A tryptophan on a helix of the target, a glycosyltransferase family 2 protein from Staphylococcus simulans, is the landmark of this site. A 64-residue minibinder gathers side chains around that ring, lays its third helix across a largely hydrophobic surface and pairs a short strand with the target's backbone. Every structure and outcome here is computed, with no affinity measurement behind it.

Target sequence: MLTVFTPTFNRAHTLGRVYESLRKQSNYNFEWVIVDDGSTDETELLVNQFEEDLFTIRYFKIKNSGKHVATNVGIKAARGDLFTCLDSDDWFYPDAVDYFLNFFESNVDVECLITLDTFEDGTIVGEKLPDIHTVNWVDLRYIYKVRGDKCYVFRLSTIRNMTFPQYGTSKHMPPSY

Starting binder: SSKEEMKKLLIEFAKNNLGPSEEELEEFEKELEEIDLTEDELIQLMMAMVALAKGGKVPFPPPF

The two are predicted to dock like this:
């Protein structure tokens, strides 16, 4: 199962498109975890209208604390074997979830898959993963220089214990297990 | 700022876990300042660096 994590803050005007892209998936073996970083627009009302007939939607509203804290919450809440971030203004091509699940099933030694945001036209993800190169430290520095959005898919076990530090004095929001 | 704190975390993590040369680390720091990655991109980069440090495979399709 894939956890699709969406951090959001005042994105009621784009979040519906994210939802529609998830309804159009060819594989529903995923959950949608939405972490609302303290929205004051119609985000919560919109999420309450989303149907959960195809996949589970889990909504968490927190005090505005930044995307790194929202990410900590999403990782903690995640129940999938895989974890990916889908931003509140982005979307998946219909075969994206199926592709990610099959890729990691066939490649048990992969901890993280990095793809370009070619999911918008679907021709690269749905048609080929011809030559996958193992990324080292040097290659990772190259990847973040490549223009275009990237999609990162992780085994949850790889990142499960990771916690971004919070800025401030709050100890009542500890990293949970 | 949140970005500046994230950049410091990335540089410290690379230094302690990825075995860069002093020159590679200085280049990394310069690249982070020049490329103006978003907070999301910095978070994703940090998670990818954690995966790389664990010795697992991190595949990427050829860009061209």
């Amino acid at each position: 199962m894939l956890t699709v994590f969406t951090p959001t803050f005042n994105r009621a005007h784009t979040l519906g498109r994210v939802y529609e892209s998830l309804r159009k998936q060819s594989n529903y073996n995923f959950e949608w975890v939405i972490v609302d970083d303290g929205s004051t627009d119609e985000t919560e009302l919109l999420v309450n209208q989303f149907e959960e007939d195809l996949f589970t939607i889990r909504y968490f509203k927190i005090k505005n604390s930044g995307k790194h804290v929202a990410t900590n919450v999403g990782i903690k809440a995640a129940r999938g074997d895989l974890f990916t971030c889908l931003d509140s203004d982005d979307w998946f091509y219909p075969d994206a979830v199926d592709y990610f699940l099959n890729f990691f099933e066939s490649n048990v030694d992969v901890e993280c898959l990095i793809t370009l945001d070619t999911f918008e036209d679907g021709t690269i993800v749905g048609e080929k993963l011809p030559d996958i190169h193992t990324v080292n430290w040097v290659d990772l520095r190259y990847i973040y220089k490549v223009r275009g959005d990237k999609c990162y898919v992780f085994r949850l076990s790889t990142i499960r214990n990771m916690t971004f530090p919070q800025y401030g004095t709050s100890k009542h929001m500890p990293p949970s297990y | 700022s949140s970005k500046e704190e994230m950049k410091k975390l990335l540089i410290e993590f690379a230094k302690n876990n990825l075995g860069p040369s002093e020159e590679e680390l200085e280049e990394f720091e310069k690249e982070l300042e020049e490329i103006d990655l978003t907070e999301d991109e910095l978070i994703q980069l940090m998670m990818a660096m954690v995966a790389l440090a664990k010795g697992g495979k991190v595949p990427f399709p050829p860009p061209f």

Residues numbered up to 64 below are the binder's, and all higher numbers are the target's. The tryptophan is Trp137, met by the binder's Ala14, Leu18 and Phe28. Each variant is made from the current lead, initially the starting binder, and compared with it.

For binding to the target, tyrosine in place of Leu9, lysine in place of Glu31 and arginine in place of Lys54 are together predicted to be detrimental. No reliable complex emerges. In the lead, Leu9 rests on the target's Pro165, Lys54 hydrogen-bonds to the Thr158 backbone, and Glu31 in helix 2 forms salt bridges with Arg141 and Lys145. Putting a positive charge between those two is a plausible cause, though the mutations are not separated.

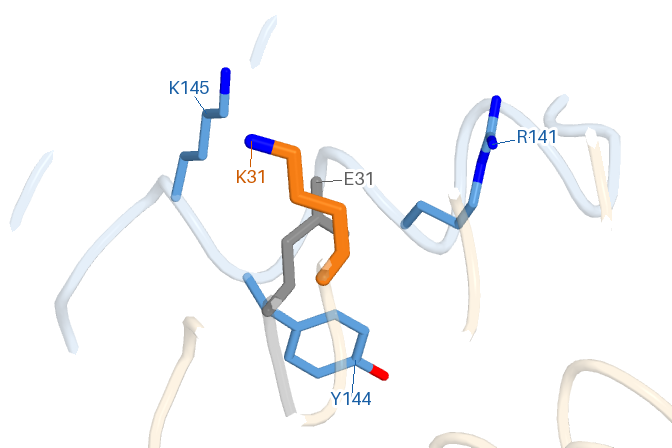
Lysine in place of Glu31 near Arg141, Tyr144 and Lys145, with the old side chain gray, the new one orange and the target's residues blue. The close-ups each come from a single predicted structure, whose polar contacts are dashed; the discussion ignores those that don't recur across predictions.

It is valine in place of Met46 with glycine in place of Phe60 that is evaluated next, and the variant is predicted to bind about as tightly as the current lead. In helix 3, Val46 keeps the target's Phe164 but no longer reaches Met162. On the strand, Gly60 gives up packing against Ile114 and Leu116 and the backbone bond to His133. New contacts elsewhere, including Leu9 and Met47 against Phe164, may compensate.

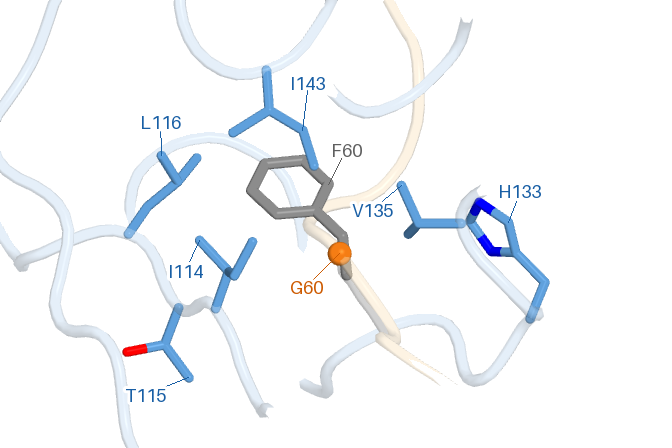
Glycine in place of Phe60, with the target's Ile114, Leu116, His133 and Ile143.

The predicted outcome of methionine in place of Leu18 and isoleucine in place of Leu52 is no real change in binding. Met18 covers the target's Trp137 as leucine does, while Ile52 keeps Asn136 and trades Trp137 for Leu140. These conservative swaps appear to leave the hydrophobic cover adequate, and the lead stands.

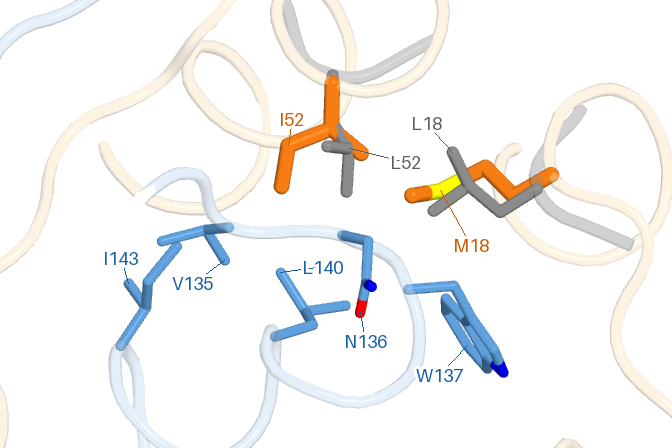
Isoleucine in place of Leu52 and methionine in place of Leu18, around the target's Asn136, Trp137 and Leu140.

Leucine in place of Pro59 with asparagine in place of Pro61 is predicted to be beneficial for binding. Both lie in the binder's strand. Leu59 keeps the target's Phe103 and Val110 and adds a backbone hydrogen bond with Cys112 to the existing one with Ile114. Asn61 bonds to the Ile114 backbone, which Pro61 only grazes. Proline has no amide hydrogen to donate, so removing the pair probably lets the strand pair more fully. This variant becomes the lead.

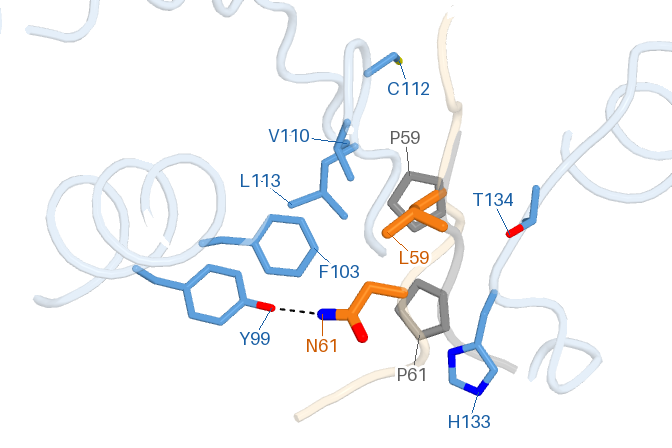
Leucine in place of Pro59 and asparagine in place of Pro61, beside the target's Phe103, Val110, Cys112 and Thr134.

With glutamine in place of Met6, asparagine in place of Ile43 and leucine in place of Phe60, the variant is predicted to bind far more loosely than the current lead. It finds no dependable placement. In the lead, Met6 and Ile43 both touch the target's Phe164, and Phe60 lies against Ile114, Val135 and Ile143. Two polar amides may be poor cover for Phe164, but the blame cannot be assigned.

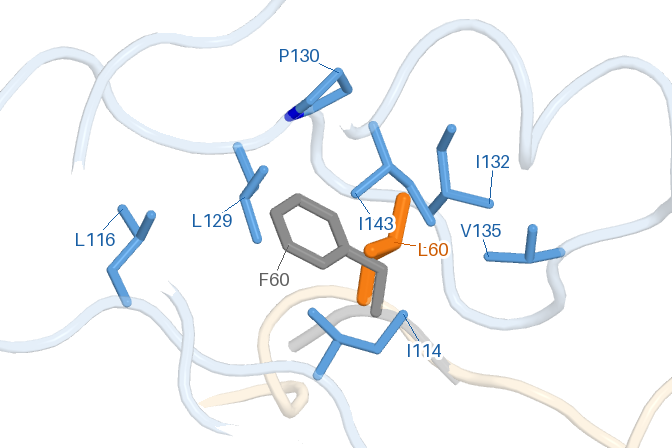
Leucine in place of Phe60, with the target's Ile114, Val135 and Ile143.

The outcome of arginine in place of Glu27, alone, is a predicted gain in binding. This helix 2 position loses its salt bridge to the target's Arg141 and sets a like charge beside it. Elsewhere, Glu31 regains packing on Tyr144 and Ala48 leaves Leu140. The contacts do not explain the gain, but the salt bridge is evidently dispensable in the model. Arg27 is carried forward.

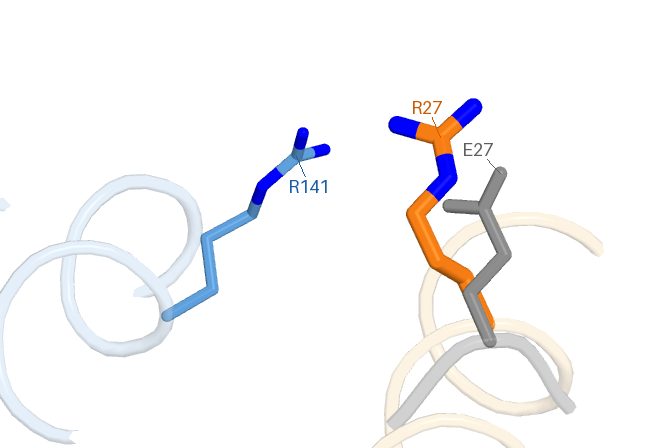
Arginine in place of Glu27, next to the target's Arg141.

For binding, glycine in place of Ser2 with glutamate in place of Ala14 is predicted to be detrimental. Both are in helix 1. Gly2 all but loses the target's Tyr167. Glu14 still touches Trp137 and adds a hydrogen bond to it, but Pro20 comes off the ring. A carboxylate may disturb this nonpolar cluster, or glycine may loosen the helix.

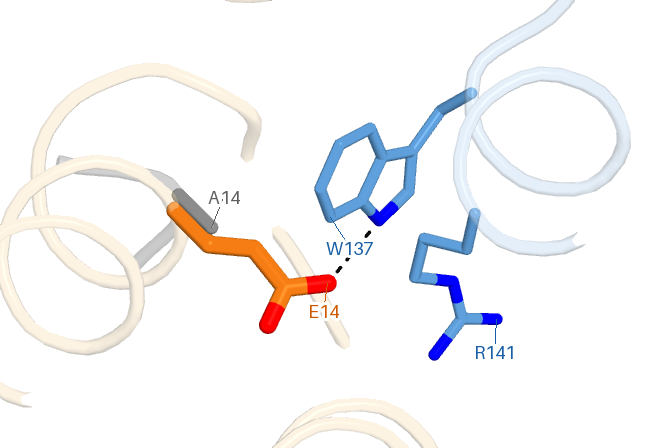
Glutamate in place of Ala14, with the target's Trp137 and Arg141.

Glutamine in place of Glu5, proline in place of Leu37 and glycine in place of Pro62 give a variant predicted to bind more tightly than the current lead. Gln5 and Pro37 keep their predecessors' contacts with the target's Tyr167 and Tyr144. Just past the strand, Pro62 merely rests on His133, whereas Gly62 hydrogen-bonds through its backbone to both His133 and Asp131, and Phe64 settles against His133. A freer backbone is the likeliest explanation, although it is not isolated. All three mutations enter the lead.

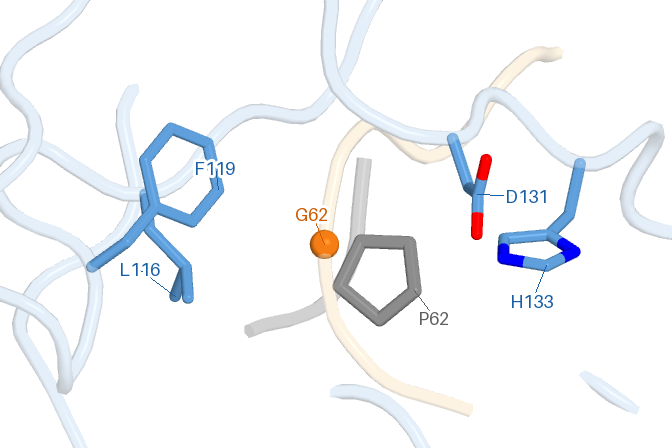
Glycine in place of Pro62, beside the target's Asp131 and His133.

The predicted outcome of leucine in place of Phe28, threonine in place of Ala48 and tyrosine in place of Phe60 is essentially unchanged binding. Position 28 moves from the target's Trp137 to Tyr144, and Thr48 only brushes the Leu140 that alanine packs against. Tyr60 preserves Ile114, Ile143 and the His133 backbone bond. A new salt bridge from Glu41 to Lys150 may offset the losses. None of the mutations is kept.

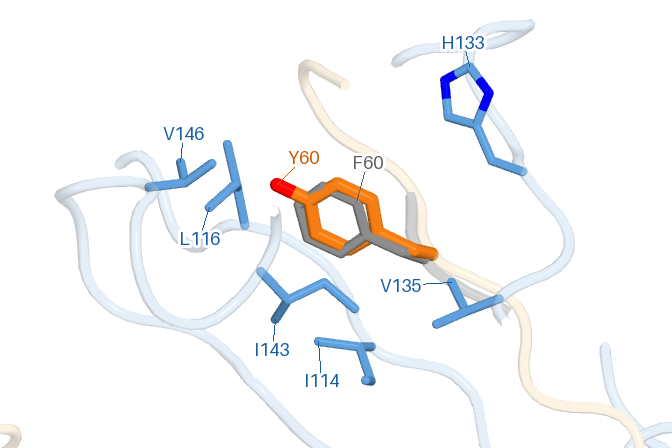
Tyrosine in place of Phe60, among the target's Ile114, His133, Val135 and Ile143.

For binding, valine in place of Ala14, leucine in place of Met47 and isoleucine in place of Phe60 are predicted to be neutral as a set. Val14 stays on the target's Trp137, and Leu47 meets the same Phe154, Ile159, Met162 and Phe164 as methionine. Ile60 retains Ile114, Ile143 and the His133 bond. These hydrophobic surfaces seem to accept more than one shape, and the lead is unchanged.

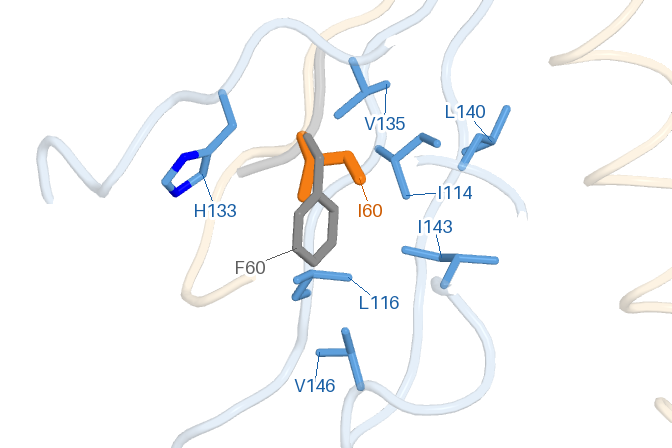
Isoleucine in place of Phe60, with the target's Ile114, Leu116, Val135 and Ile143.

It is tyrosine in place of Arg27, valine in place of Lys57 and again isoleucine in place of Phe60 that are evaluated now, and the variant is predicted to bind more loosely than the current lead. Tyr27 lacks the contacts that arginine makes in this lead with the target's Arg141 and Tyr142. Val57 loses the salt bridge to Asp109 and takes over the usual partners of Val58, while Ile60 shifts toward Tyr99, Leu113 and Ile132. The strand appears to slip by one residue. Ile60 stays in register in the previous variant, which suggests that Lys57 helps set the alignment.

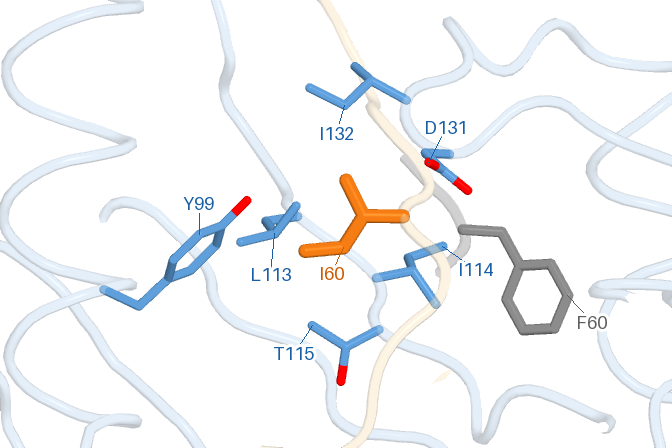
Isoleucine in place of Phe60, with the old binder laid onto the new pose, near the target's Tyr99, Leu113 and Ile132.

The outcome of methionine in place of Leu9 and lysine in place of Pro63 is a predicted loss of binding. Met9 keeps the target's Pro165 and adds Phe164. In the tail, Lys63 largely abandons the packing that proline makes on Leu116 and Val146, and Asn61 loses a hydrogen bond to Tyr99. This proline, unlike those just before it, may be useful as a compact nonpolar contact.

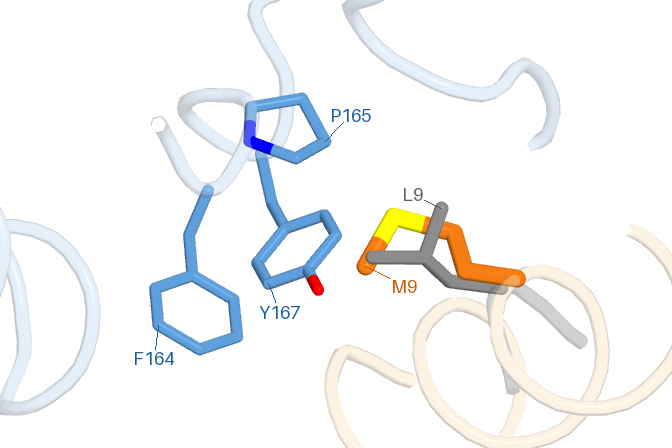
Methionine in place of Leu9, by the target's Phe164, Pro165 and Tyr167.

Lysine in place of Pro37, asparagine in place of Ile43 and isoleucine in place of Leu59 are predicted to be detrimental to binding. Lys37 hydrogen-bonds to the target's Tyr144 backbone but brings its charge near Lys150. Asn43 keeps Phe164 and loses Lys67 and His68, while Ile59 preserves the strand's contacts. Both variants carrying Asn43 fare poorly, which suggests, without proving, that this position needs a hydrophobic side chain.

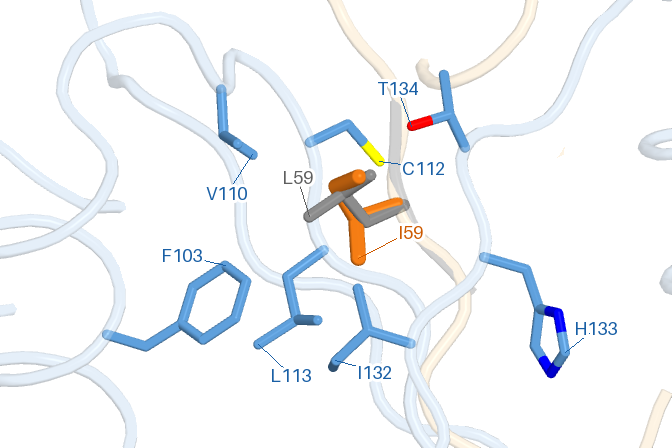
Isoleucine in place of Leu59, against the target's Phe103, Val110, Ile132 and Thr134.

With lysine in place of Met6, lysine in place of Arg27 and serine in place of Glu31, the variant is predicted to bind far more loosely than the current lead. Lys6 leaves the target's Phe164 and finds no lasting partner. Ser31 exchanges the salt bridges with Arg141 and Lys145 for hydrogen bonds to the Val138 and Arg141 backbone, and Lys27 moves to Val138. The pose shifts, plausibly because both a hydrophobic and a charged anchor are gone.

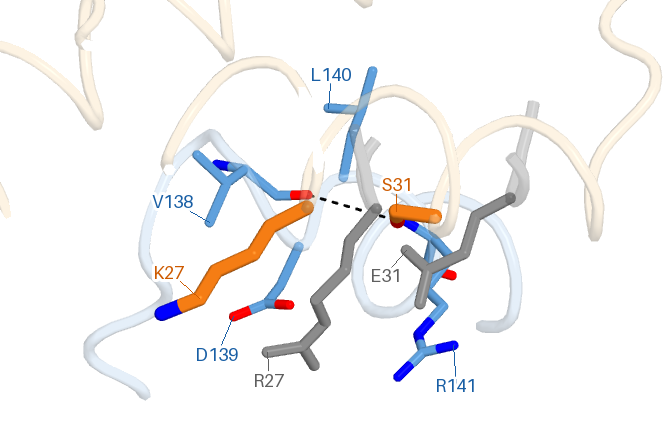
Serine in place of Glu31 and lysine in place of Arg27, with the old binder laid onto the new pose, near the target's Val138 and Arg141.

The predicted outcome of valine in place of Glu24, tyrosine in place of Val58 and tryptophan in place of Phe60 is a large loss of binding. Val24 touches the target's Trp137 as glutamate does. Tyr58 loses Ile114, Trp60 keeps it, and Lys57 loses its backbone bond to Cys112. Two enlarged side chains on the same face of the strand may crowd it, though the contact changes are modest for so large a drop.

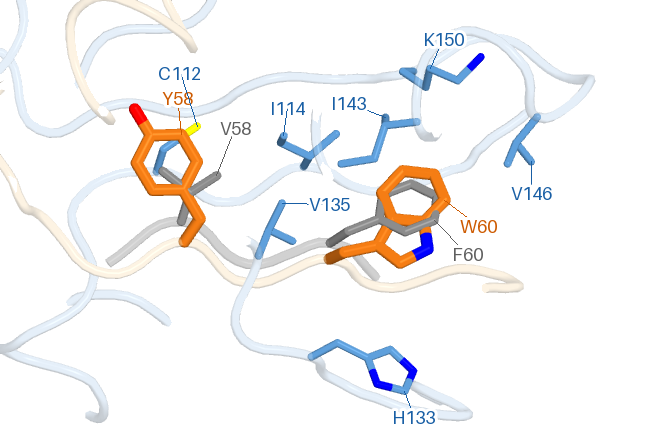
Tryptophan in place of Phe60 and tyrosine in place of Val58, by the target's Cys112, Ile114, Val135 and Ile143.

For binding, leucine in place of Phe28, aspartate in place of Met47 and alanine in place of Phe60 are predicted to be strongly detrimental. The complex cannot be placed with confidence. Earlier variants tolerate Leu28, and even glycine at position 60, so suspicion falls on Asp47. It would bury a charge where methionine lies among the target's Phe154, Ile159, Met162 and Phe164.

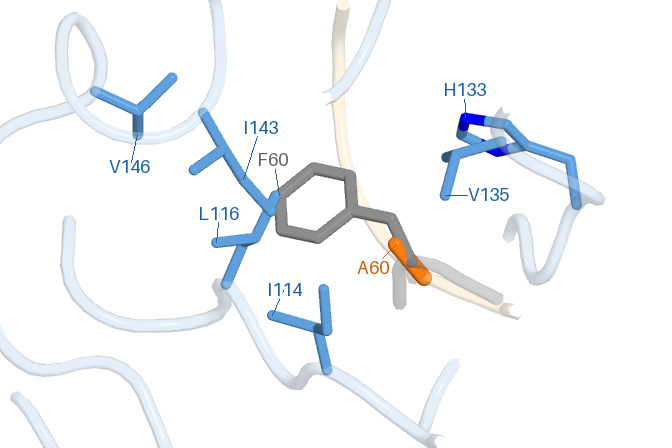
Alanine in place of Phe60, with the target's Ile114, Ile143 and Val146.

Leucine in place of Met6, asparagine in place of Ile35 and serine in place of Asp40 give a variant predicted to bind more tightly than the current lead. Leu6 stays on the target's Phe164 and Asn35 on Lys145. Near the start of helix 3, Asp40 forms a salt bridge with Lys67 but also sits close to Asp87. Neutral Ser40 hydrogen-bonds to both, and relief of that repulsion may account for the improvement. The lead takes all three mutations.

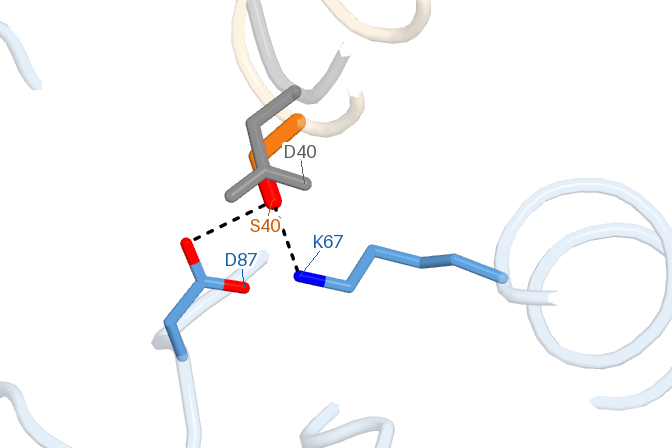
Serine in place of Asp40, with the target's Lys67 and Asp87.

The outcome of alanine in place of Pro20 and asparagine in place of Gln44 is a predicted gain in binding. The loop residue Ala20 remains on the target's Trp137, and Asn44 in helix 3 remains on Tyr152, which Glu41 now also packs against. The shorter amide may let the helix sit closer, but the contacts say little about the cause. Both mutations are kept.

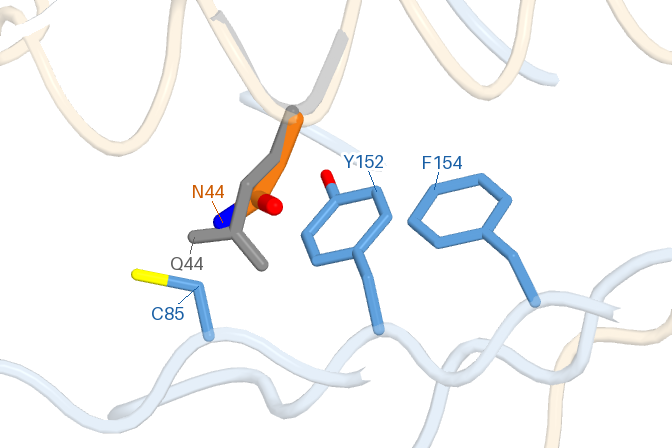
Asparagine in place of Gln44, near the target's Cys85, Tyr152 and Phe154.

This variant is the best overall, with a confidently modelled interface and far better predicted binding than the starting binder.

Final binder: SSKEQLKKLLIEFAKNNLGASEEELERFEKELEENDPTESELINLMMAMVALAKGGKVLFNGPF

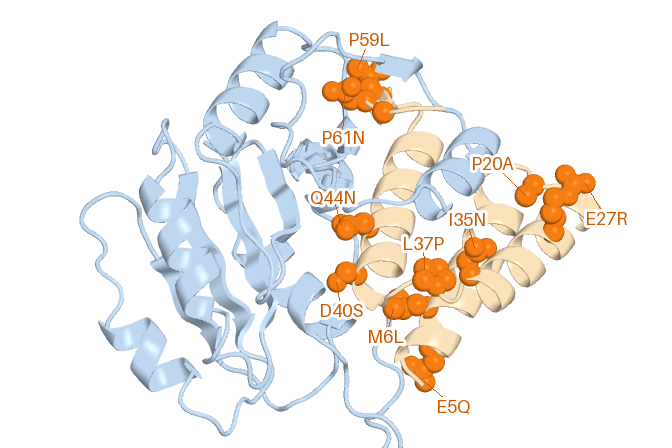
The whole final complex, with the target pale blue, the binder pale orange and the side chains that differ from the start as orange spheres.

For this target, the predictions favor a binder strand free to pair along Glu111 to Leu116 on one side and Asp131 to Val135 on the other. That means no proline at 59, 61 or 62, with Lys57 facing Asp109, a compact Val58, a hydrophobic residue at 59 and Pro63 retained. Position 60 is permissive, though large rings at both 58 and 60 are best avoided.

They also favor nonpolar side chains at binder positions 6, 43 and 47, against the target's patch from Phe154 to Phe164, and uncharged cover for Trp137 from positions 14, 18, 20 and 28. Among polar contacts, they prefer Glu31 between Arg141 and Lys145, arginine over glutamate at 27, a small neutral hydrogen-bonding residue at 40 and asparagine at 44. The things to avoid are charge on the hydrophobic patch, loss of the acid at 31 and changes that shift the strand's register. Most of these preferences rest on mutations made in groups, and only Arg27 is tested alone.